# Side-chain requirements of a minibinder for a molybdenum cofactor sulfurase middle domain-containing protein

A surface that mixes exposed nonpolar side chains with many carboxylates poses a chemical problem: a binder must cover the former without stranding the latter away from water or polar partners. The target here, a molybdenum cofactor sulfurase middle domain-containing protein from Alcaligenaceae, presents such a site.

Target sequence: MTQTAYPIDGCGALEDEDADKYQAQWLLVTPEFEPIDLDEHPALDQVSLKLHLGYLVITAPGMLRLDIVPDVLEDDESVWRTAHRDGIPFSVVDEGDLAAAWFSNYLGTPVRLAKRMPEGSKPAE

Starting 93-residue minibinder: DDDYIALISFIITLKIFLTILYNKVKEKENNPNSSVRVSRRDIRNLKYQIDIIEEYLEELEDDDDDDDDDIKEIIRQLKIALKFAKKILKKIQ

Co-folded model of the target and the binder:
């Protein structure tokens, strides 16, 4: 039974039996951790996603693929960040400099990939 | 071909990634009490990128079909990136 989700805001669909698990889990932010303006970046529509061998595989025209591990929050607190949407704070995990470099290259401007953290969540749950 | 375009994109992504990492290493060297650090994820990714660069270089240097200047430039850029990546890795260890 195939599910359809949009794991990364503004990017293409994930169609997979487990897709709903990843709905809206990631967003692209500025280096200051504010959500980017998706209307300014229509190229994100061409970012394609699939699940393969435990990775979220991210592809786009002209890019070598990017693989991230979708089910594990980094337990290194140094990558935990506070993002802000319209001045309202929320917790994220910074997905790292490689993912940031990939999306920055694709969009032509500095961006970072962030994963939402449930309020008060702990990795052991 | 499509591989050529993807390799150009890979090199650009590498340059951005390695520059970010290098700046973090230099910040920590200059200010040891700085909260800036290279994450475990970024260290793993750096090691994986080194392996990928080496695989591409092996494939491209073994392919004799090219006096192609574009492929020679890709090889040159990959060698520069590899040397830089290894330098950064040594500083992190």
């Amino acid at each position: 039974m195939t599910q359809t989700a949009y794991p990364i805001d503004g990017c293409g669909a994930l169609e997979d039996e487990d897709a709903d698990k990843y709905q809206a889990q990631w967003l692209l932010v500025t280096p200051e951790f504010e959500p980017i303006d998706l209307d300014e970046h229509p190229a994100l529509d061409q970012v394609s996603l699939k699940l393969h061998l435990g990775y979220l595989v991210i592809t786009a025209p002209g890019m070598l693929r990017l693989d991230i591990v979708p089910d594990v929050l980094e337990d290194d607190e140094s990558v935990w960040r506070t993002a802000h949407r319209d001045g309202i704070p929320f917790s994220v995990v910074d997905e790292g400099d490689l993912a940031a470099a990939w999306f920055s290259n694709y969009l032509g401007t500095p961006v970072r990939l962030a994963k939402r953290m449930p309020e008060g969540s702990k990795p052991a749950e | 071909d499509d591989d050529y375009i993807a390799l150009i994109s890979f090199i650009i992504t590498l340059k951005i990634f390695l520059t970010i990492l290098y700046n973090k290493v230099k910040e920590k060297e200059n200010n040891p009490n700085s909260s800036v650090r290279v994450s475990r994820r970024d260290i793993r990714n750096l090691k994986y990128q080194i392996d990928i660069i080496e695989e591409y270089l092996e494939e491209l240097e073994d392919d004799d079909d090219d006096d192609d200047d574009d492929i020679k430039e890709i090889i040159r850029q990959l060698k520069i990136a590899l040397k830089f990546a290894k330098k950064i890795l040594k500083k992190i260890q």

All structures and effects on binding are model predictions, with nothing measured experimentally. Mutations are made in the binder, and each mutant is compared with the best so far, the working design.

## The nonpolar patch and its edges

The first mutant changes phenylalanines 10 and 17 to leucine; the former rests on target Leu64, the latter on Asp97 and Leu98. Predicted binding is greatly reduced, with no reliable bound arrangement. One or both rings probably provide coverage that leucine cannot.

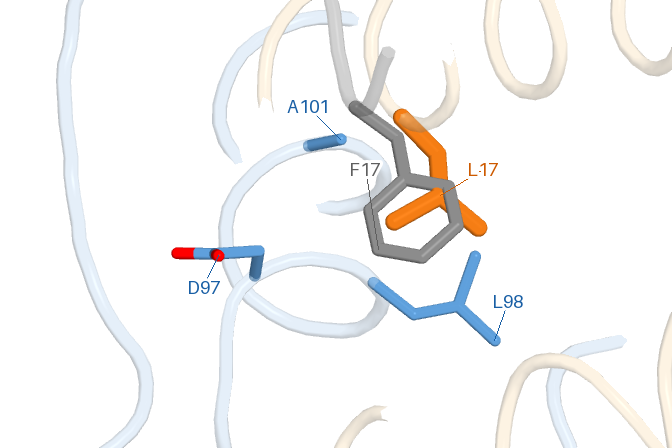
Phenylalanine 17 (gray) to leucine (orange), with target Asp97, Leu98 and Ala101 in blue. In every panel, a dashed line is a polar contact in that particular model; some don't hold up in repeat predictions, and the text doesn't count them.

Next come isoleucine 5 to serine and alanine 6 to aspartate. Ile5 lies against target Gly62, while Ala6 grazes Gly62 and Leu64. Predicted binding is essentially unchanged, and neither mutation is kept. Both new residues merely brush this target loop, suggesting that the Ile5 contact contributes little.

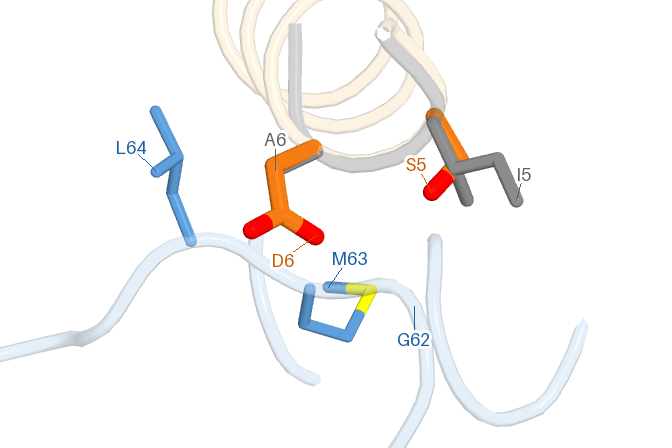
Isoleucine 5 to serine and alanine 6 to aspartate, beside target Gly62, Met63 and Leu64.

Lysine 24 to methionine, asparagine 45 to aspartate and glutamine 49 to arginine alter a salt bridge from Lys24 to target Asp97 and the amides' contacts with target Leu98. The result is sharply reduced predicted binding. No dependable complex emerges, and the individual effects cannot be separated.

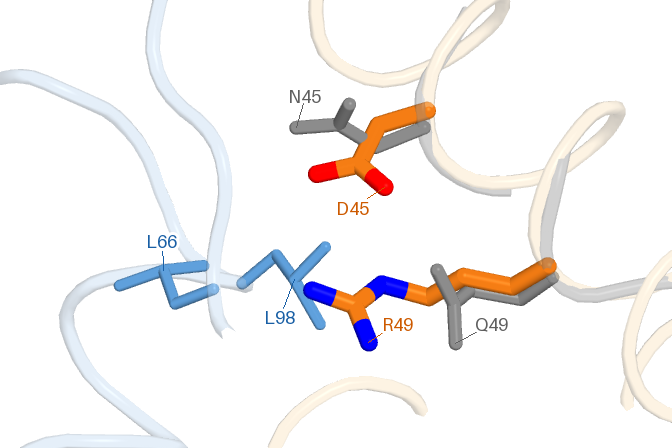
Asparagine 45 to aspartate and glutamine 49 to arginine, overlaid on the earlier pose near target Leu66 and Leu98.

## The acidic rim and neighboring contacts

Lysine 24 to alanine and arginine 41 to threonine replace residues that form salt bridges, Lys24 with target Asp97 and Arg41 with Glu74 and Glu95. Predicted binding is reduced. Ala24 makes no lasting contact, Thr41 only hydrogen-bonds to Glu74, and some contacts with target Asn105 disappear. Lost charge pairing is the likely cause.

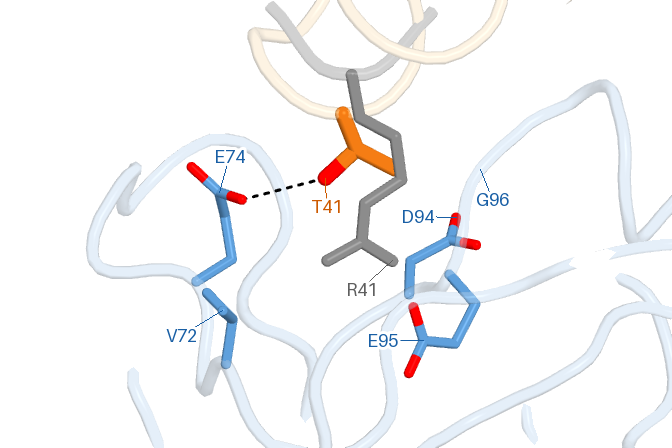
Arginine 41 to threonine, near target Glu74 and Glu95.

Arginine 37 to tyrosine accompanies asparagine 45 to isoleucine. Arg37 pairs with target Asp76 and touches Ser78; Asn45 meets target Leu98. Predicted binding is strongly reduced. The binder's placement becomes uncertain, leaving no contacts to implicate either mutation.

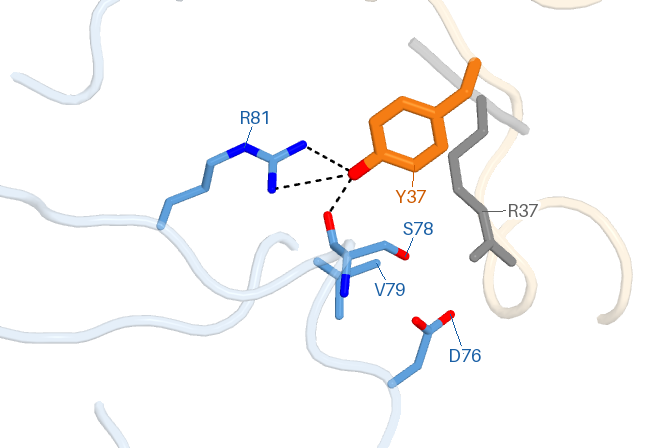
Arginine 37 to tyrosine, near target Asp76 and Ser78.

Phenylalanine 17 to histidine and arginine 37 to lysine change the ring over target Asp97 and Leu98 and the partner of target Asp76. Predicted binding is again greatly reduced, without a credible complex. Because lysine preserves the charge, the smaller, more polar ring is the likelier cause, though it is not tested alone.

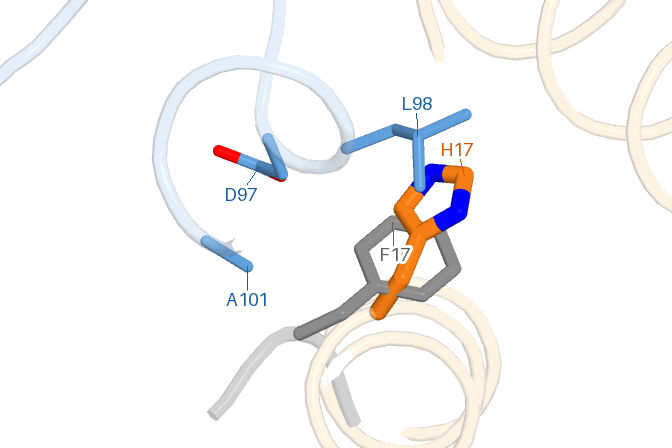
Phenylalanine 17 to histidine, beside target Asp97, Leu98 and Ala101.

Alanine 6 to methionine and arginine 40 to asparagine alter, respectively, a glancing contact with target Gly62 and Leu64 and a salt bridge to target Asp75. Predicted binding is improved, and this becomes the working design. Met6 only skims the Gly62 loop, and Asn40 grazes target Asp76. Binder Arg41 gains a hydrogen bond to the target Asp94 backbone, while binder Arg44 loses its bridge to Glu74. These contacts do not readily explain the gain.

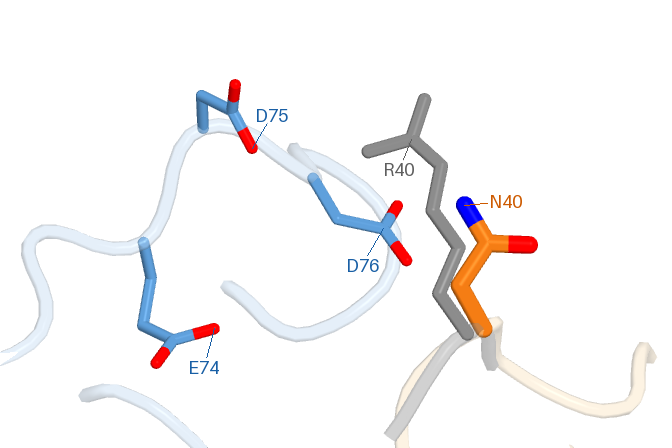
Arginine 40 to asparagine, near target Glu74, Asp75 and Asp76.

## The target's Met63 and Asn105 region

Methionine 6 to leucine, serine 9 to alanine and arginine 41 to methionine come together. Met6 skims the target loop, Ser9 hydrogen-bonds to target Gly62 and Asn105, and Arg41 pairs with target Glu74 and Glu95. This combination leaves predicted binding much reduced. All three replacements touch the target, but those polar bonds vanish, and nonpolar contact apparently cannot compensate.

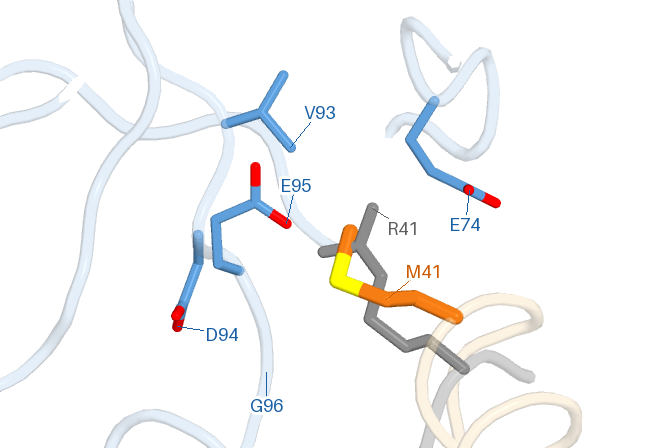
Arginine 41 to methionine, near target Glu74, Asp94 and Glu95.

Serine 9 to asparagine and asparagine 40 to lysine modify the hydrogen-bond partner of target Gly62 and Asn105 and a light contact with target Asp76. With predicted binding about unchanged, the working design stays. Asn9 reproduces serine's bonds, probably explaining the tolerance. Lys40 adds a backbone hydrogen bond with Asp76, without evident benefit.

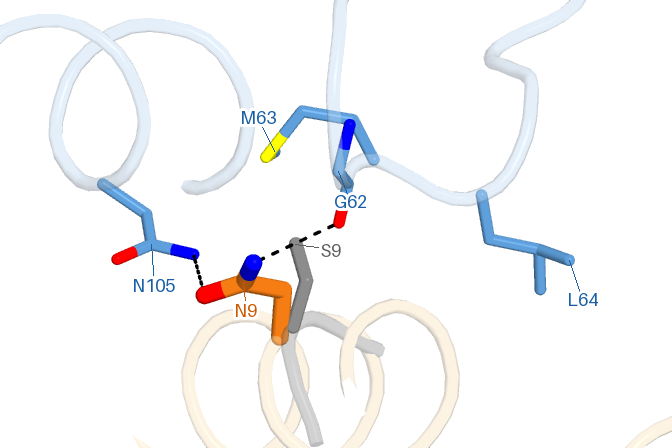
Serine 9 to asparagine, with target Gly62, Met63 and Asn105.

Another mutant combines methionine 6 to valine, threonine 13 to tyrosine and arginine 41 to lysine. Met6 borders the target loop, Thr13 contacts target Ala101, Trp102 and Asn105, and Arg41 bridges target Glu74 and Glu95. Predicted binding is effectively unchanged, so none is retained. Val6 sits against the loop, and Tyr13 trades a hydrogen bond to Asn105 for contact with target Met63 and Leu98. Lys41 keeps the salt bridges, suggesting that charge is what matters there.

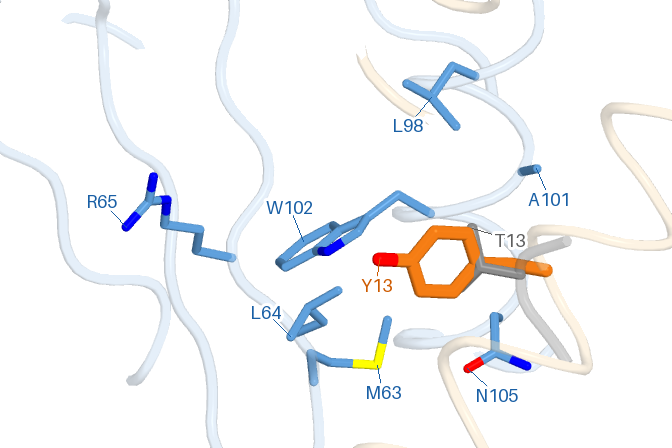
Threonine 13 to tyrosine, among target Met63, Leu98, Ala101, Trp102 and Asn105.

## Around target Asp97 and Leu98

Isoleucine 20 to threonine, asparagine 45 to aspartate and tyrosine 48 to lysine follow. Ile20 touches target Asp97, Asn45 touches target Leu98, and Tyr48 lacks a consistent partner. The mutant shows improved predicted binding and becomes the working design. Thr20 and Asp45 preserve the old contacts, while Lys48 forms a salt bridge with target Asp67, a plausible but unisolated source of the gain. Asp45 is tolerated here, which points toward Met24 or Arg49 in the earlier mutant containing it.

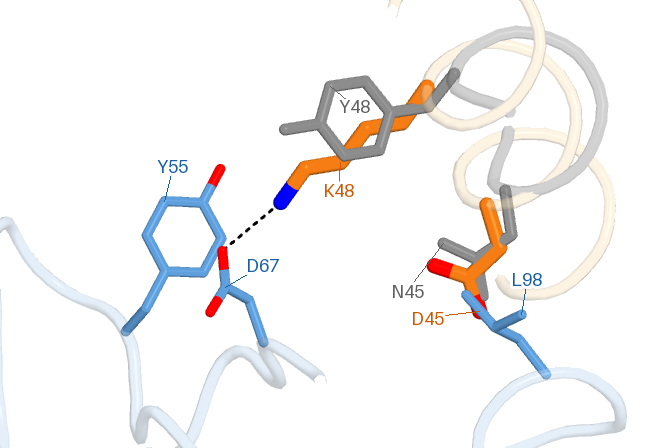
Asparagine 45 to aspartate and tyrosine 48 to lysine, with target Tyr55, Asp67 and Leu98.

Lysine 24 to tyrosine and aspartate 42 to glutamate both involve target Asp97: Lys24 pairs with its carboxylate, and Asp42 hydrogen-bonds to its backbone. Predicted binding is sharply reduced. Glu42 keeps the backbone bond, but Tyr24 offers a hydrogen bond in place of the salt bridge, and binder Arg41 loses its bridge to target Glu74. Poorer charge pairing may be responsible.

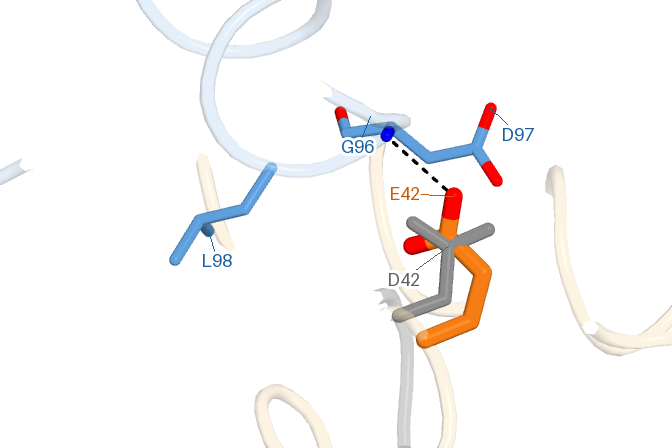
Aspartate 42 to glutamate, beside target Gly96, Asp97 and Leu98.

## The flanking loops and the surface between them

Isoleucine 5 to histidine and serine 9 to tyrosine change neighbors of target Gly62, with Ser9 also bonding to target Asn105. Predicted binding is greatly reduced. His5 scarcely reaches Gly62, and Tyr9 lies against Gly62 and Met63 without hydrogen bonds. Since position 5 tolerates serine, the bulk and lost bonds at position 9 are the likelier explanation.

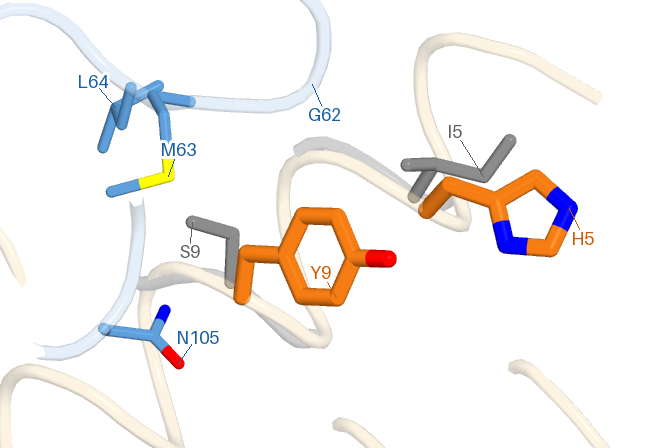
Isoleucine 5 to histidine and serine 9 to tyrosine, near target Gly62, Met63 and Asn105.

Asparagine 40 to lysine is paired with isoleucine 80 to leucine. Asn40 now makes a backbone hydrogen bond with target Asp76, whereas Ile80 has no regular target contact. Predicted binding is nearly unchanged, and the mutations are dropped. Lys40 only brushes target Glu74 and Asp76, so its charge probably goes unused; Leu80 gains no partner.

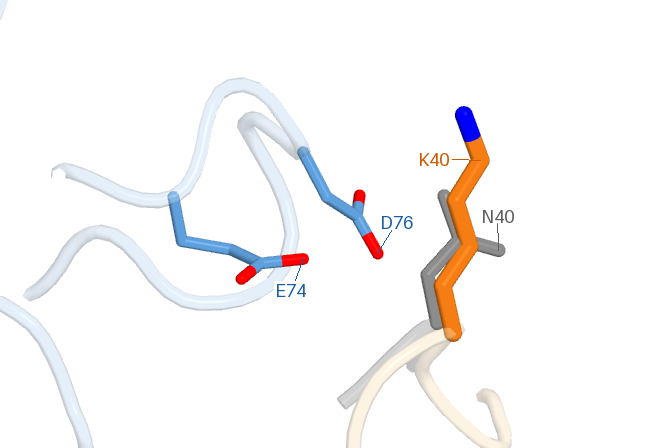
Asparagine 40 to lysine, near target Glu74 and Asp76.

Methionine 6 to valine, aspartate 42 to isoleucine and glutamine 49 to phenylalanine replace residues touching target Met63, Asp97 and Leu98, respectively. Predicted binding is severely reduced, and the binder cannot be placed reliably. Val6 is tolerated in an earlier mutant, so suspicion falls on the lost Asp42 hydrogen bond or crowding by Phe49.

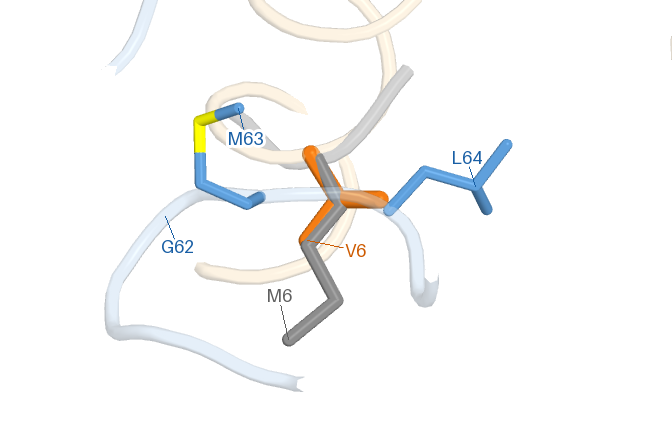
Methionine 6 to valine, beside target Gly62, Met63 and Leu64.

Serine 9 to asparagine returns with arginine 37 to histidine. Ser9 bonds to target Gly62 and Asn105, and Arg37 to target Asp76 and Ser78. Predicted binding is roughly unchanged, leaving the working design in place. Asn9 preserves the hydrogen bonds, and His37 holds Ser78 without the Asp76 salt bridge, which therefore seems dispensable.

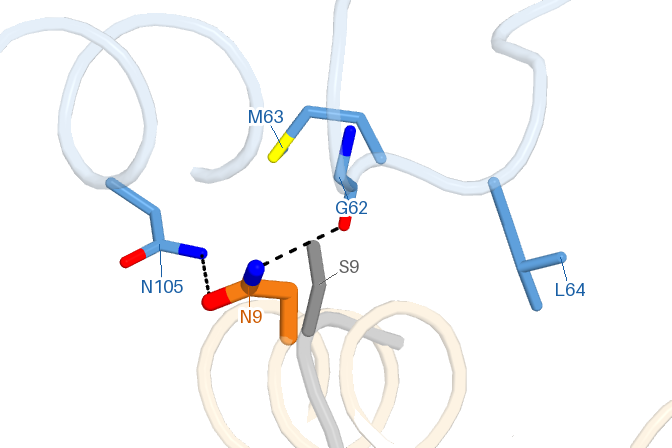
Serine 9 to asparagine, near target Gly62, Met63 and Asn105.

## The whole interface

The best design overall carries alanine 6 to methionine, isoleucine 20 to threonine, arginine 40 to asparagine, asparagine 45 to aspartate and tyrosine 48 to lysine. Its predicted binding is improved over the start, and its interface is modelled with confidence.

Final sequence: DDDYIMLISFIITLKIFLTTLYNKVKEKENNPNSSVRVSNRDIRDLKKQIDIIEEYLEELEDDDDDDDDDIKEIIRQLKIALKFAKKILKKIQ

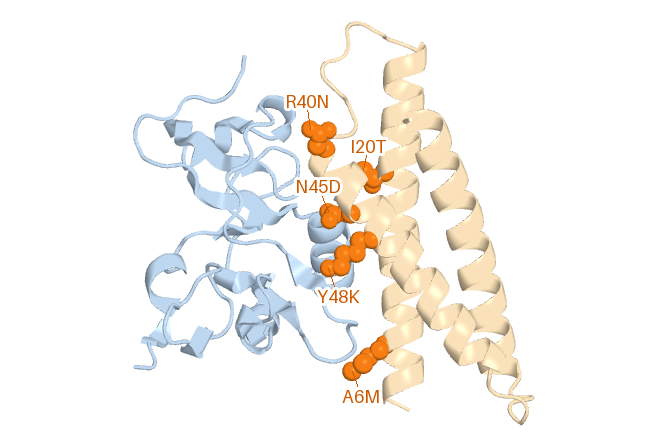
The final complex, with the target pale blue, the binder pale orange and mutated side chains as orange spheres.

The predictions favor a binder with phenylalanines at positions 10 and 17 over target Leu64 and Leu98, and a compact hydrogen-bonding residue, serine or asparagine, at position 9. They favor positive side chains at 24, 41 and probably 48, facing target Asp97, the Glu74 and Glu95 pair, and Asp67, respectively. Binder Asp42 and Gln49 appear worth preserving, as does the combination of Met6 and Asn40, while positions 5, 6, 13 and 40 accept some variety.

Because the mutations come in groups, these assignments remain inferences. The changes to avoid are those that accompany reduced predicted binding: shrinking the phenylalanines, neutralizing position 24 or 41, removing the hydrogen bonds at 9, and enlarging 42 or 49.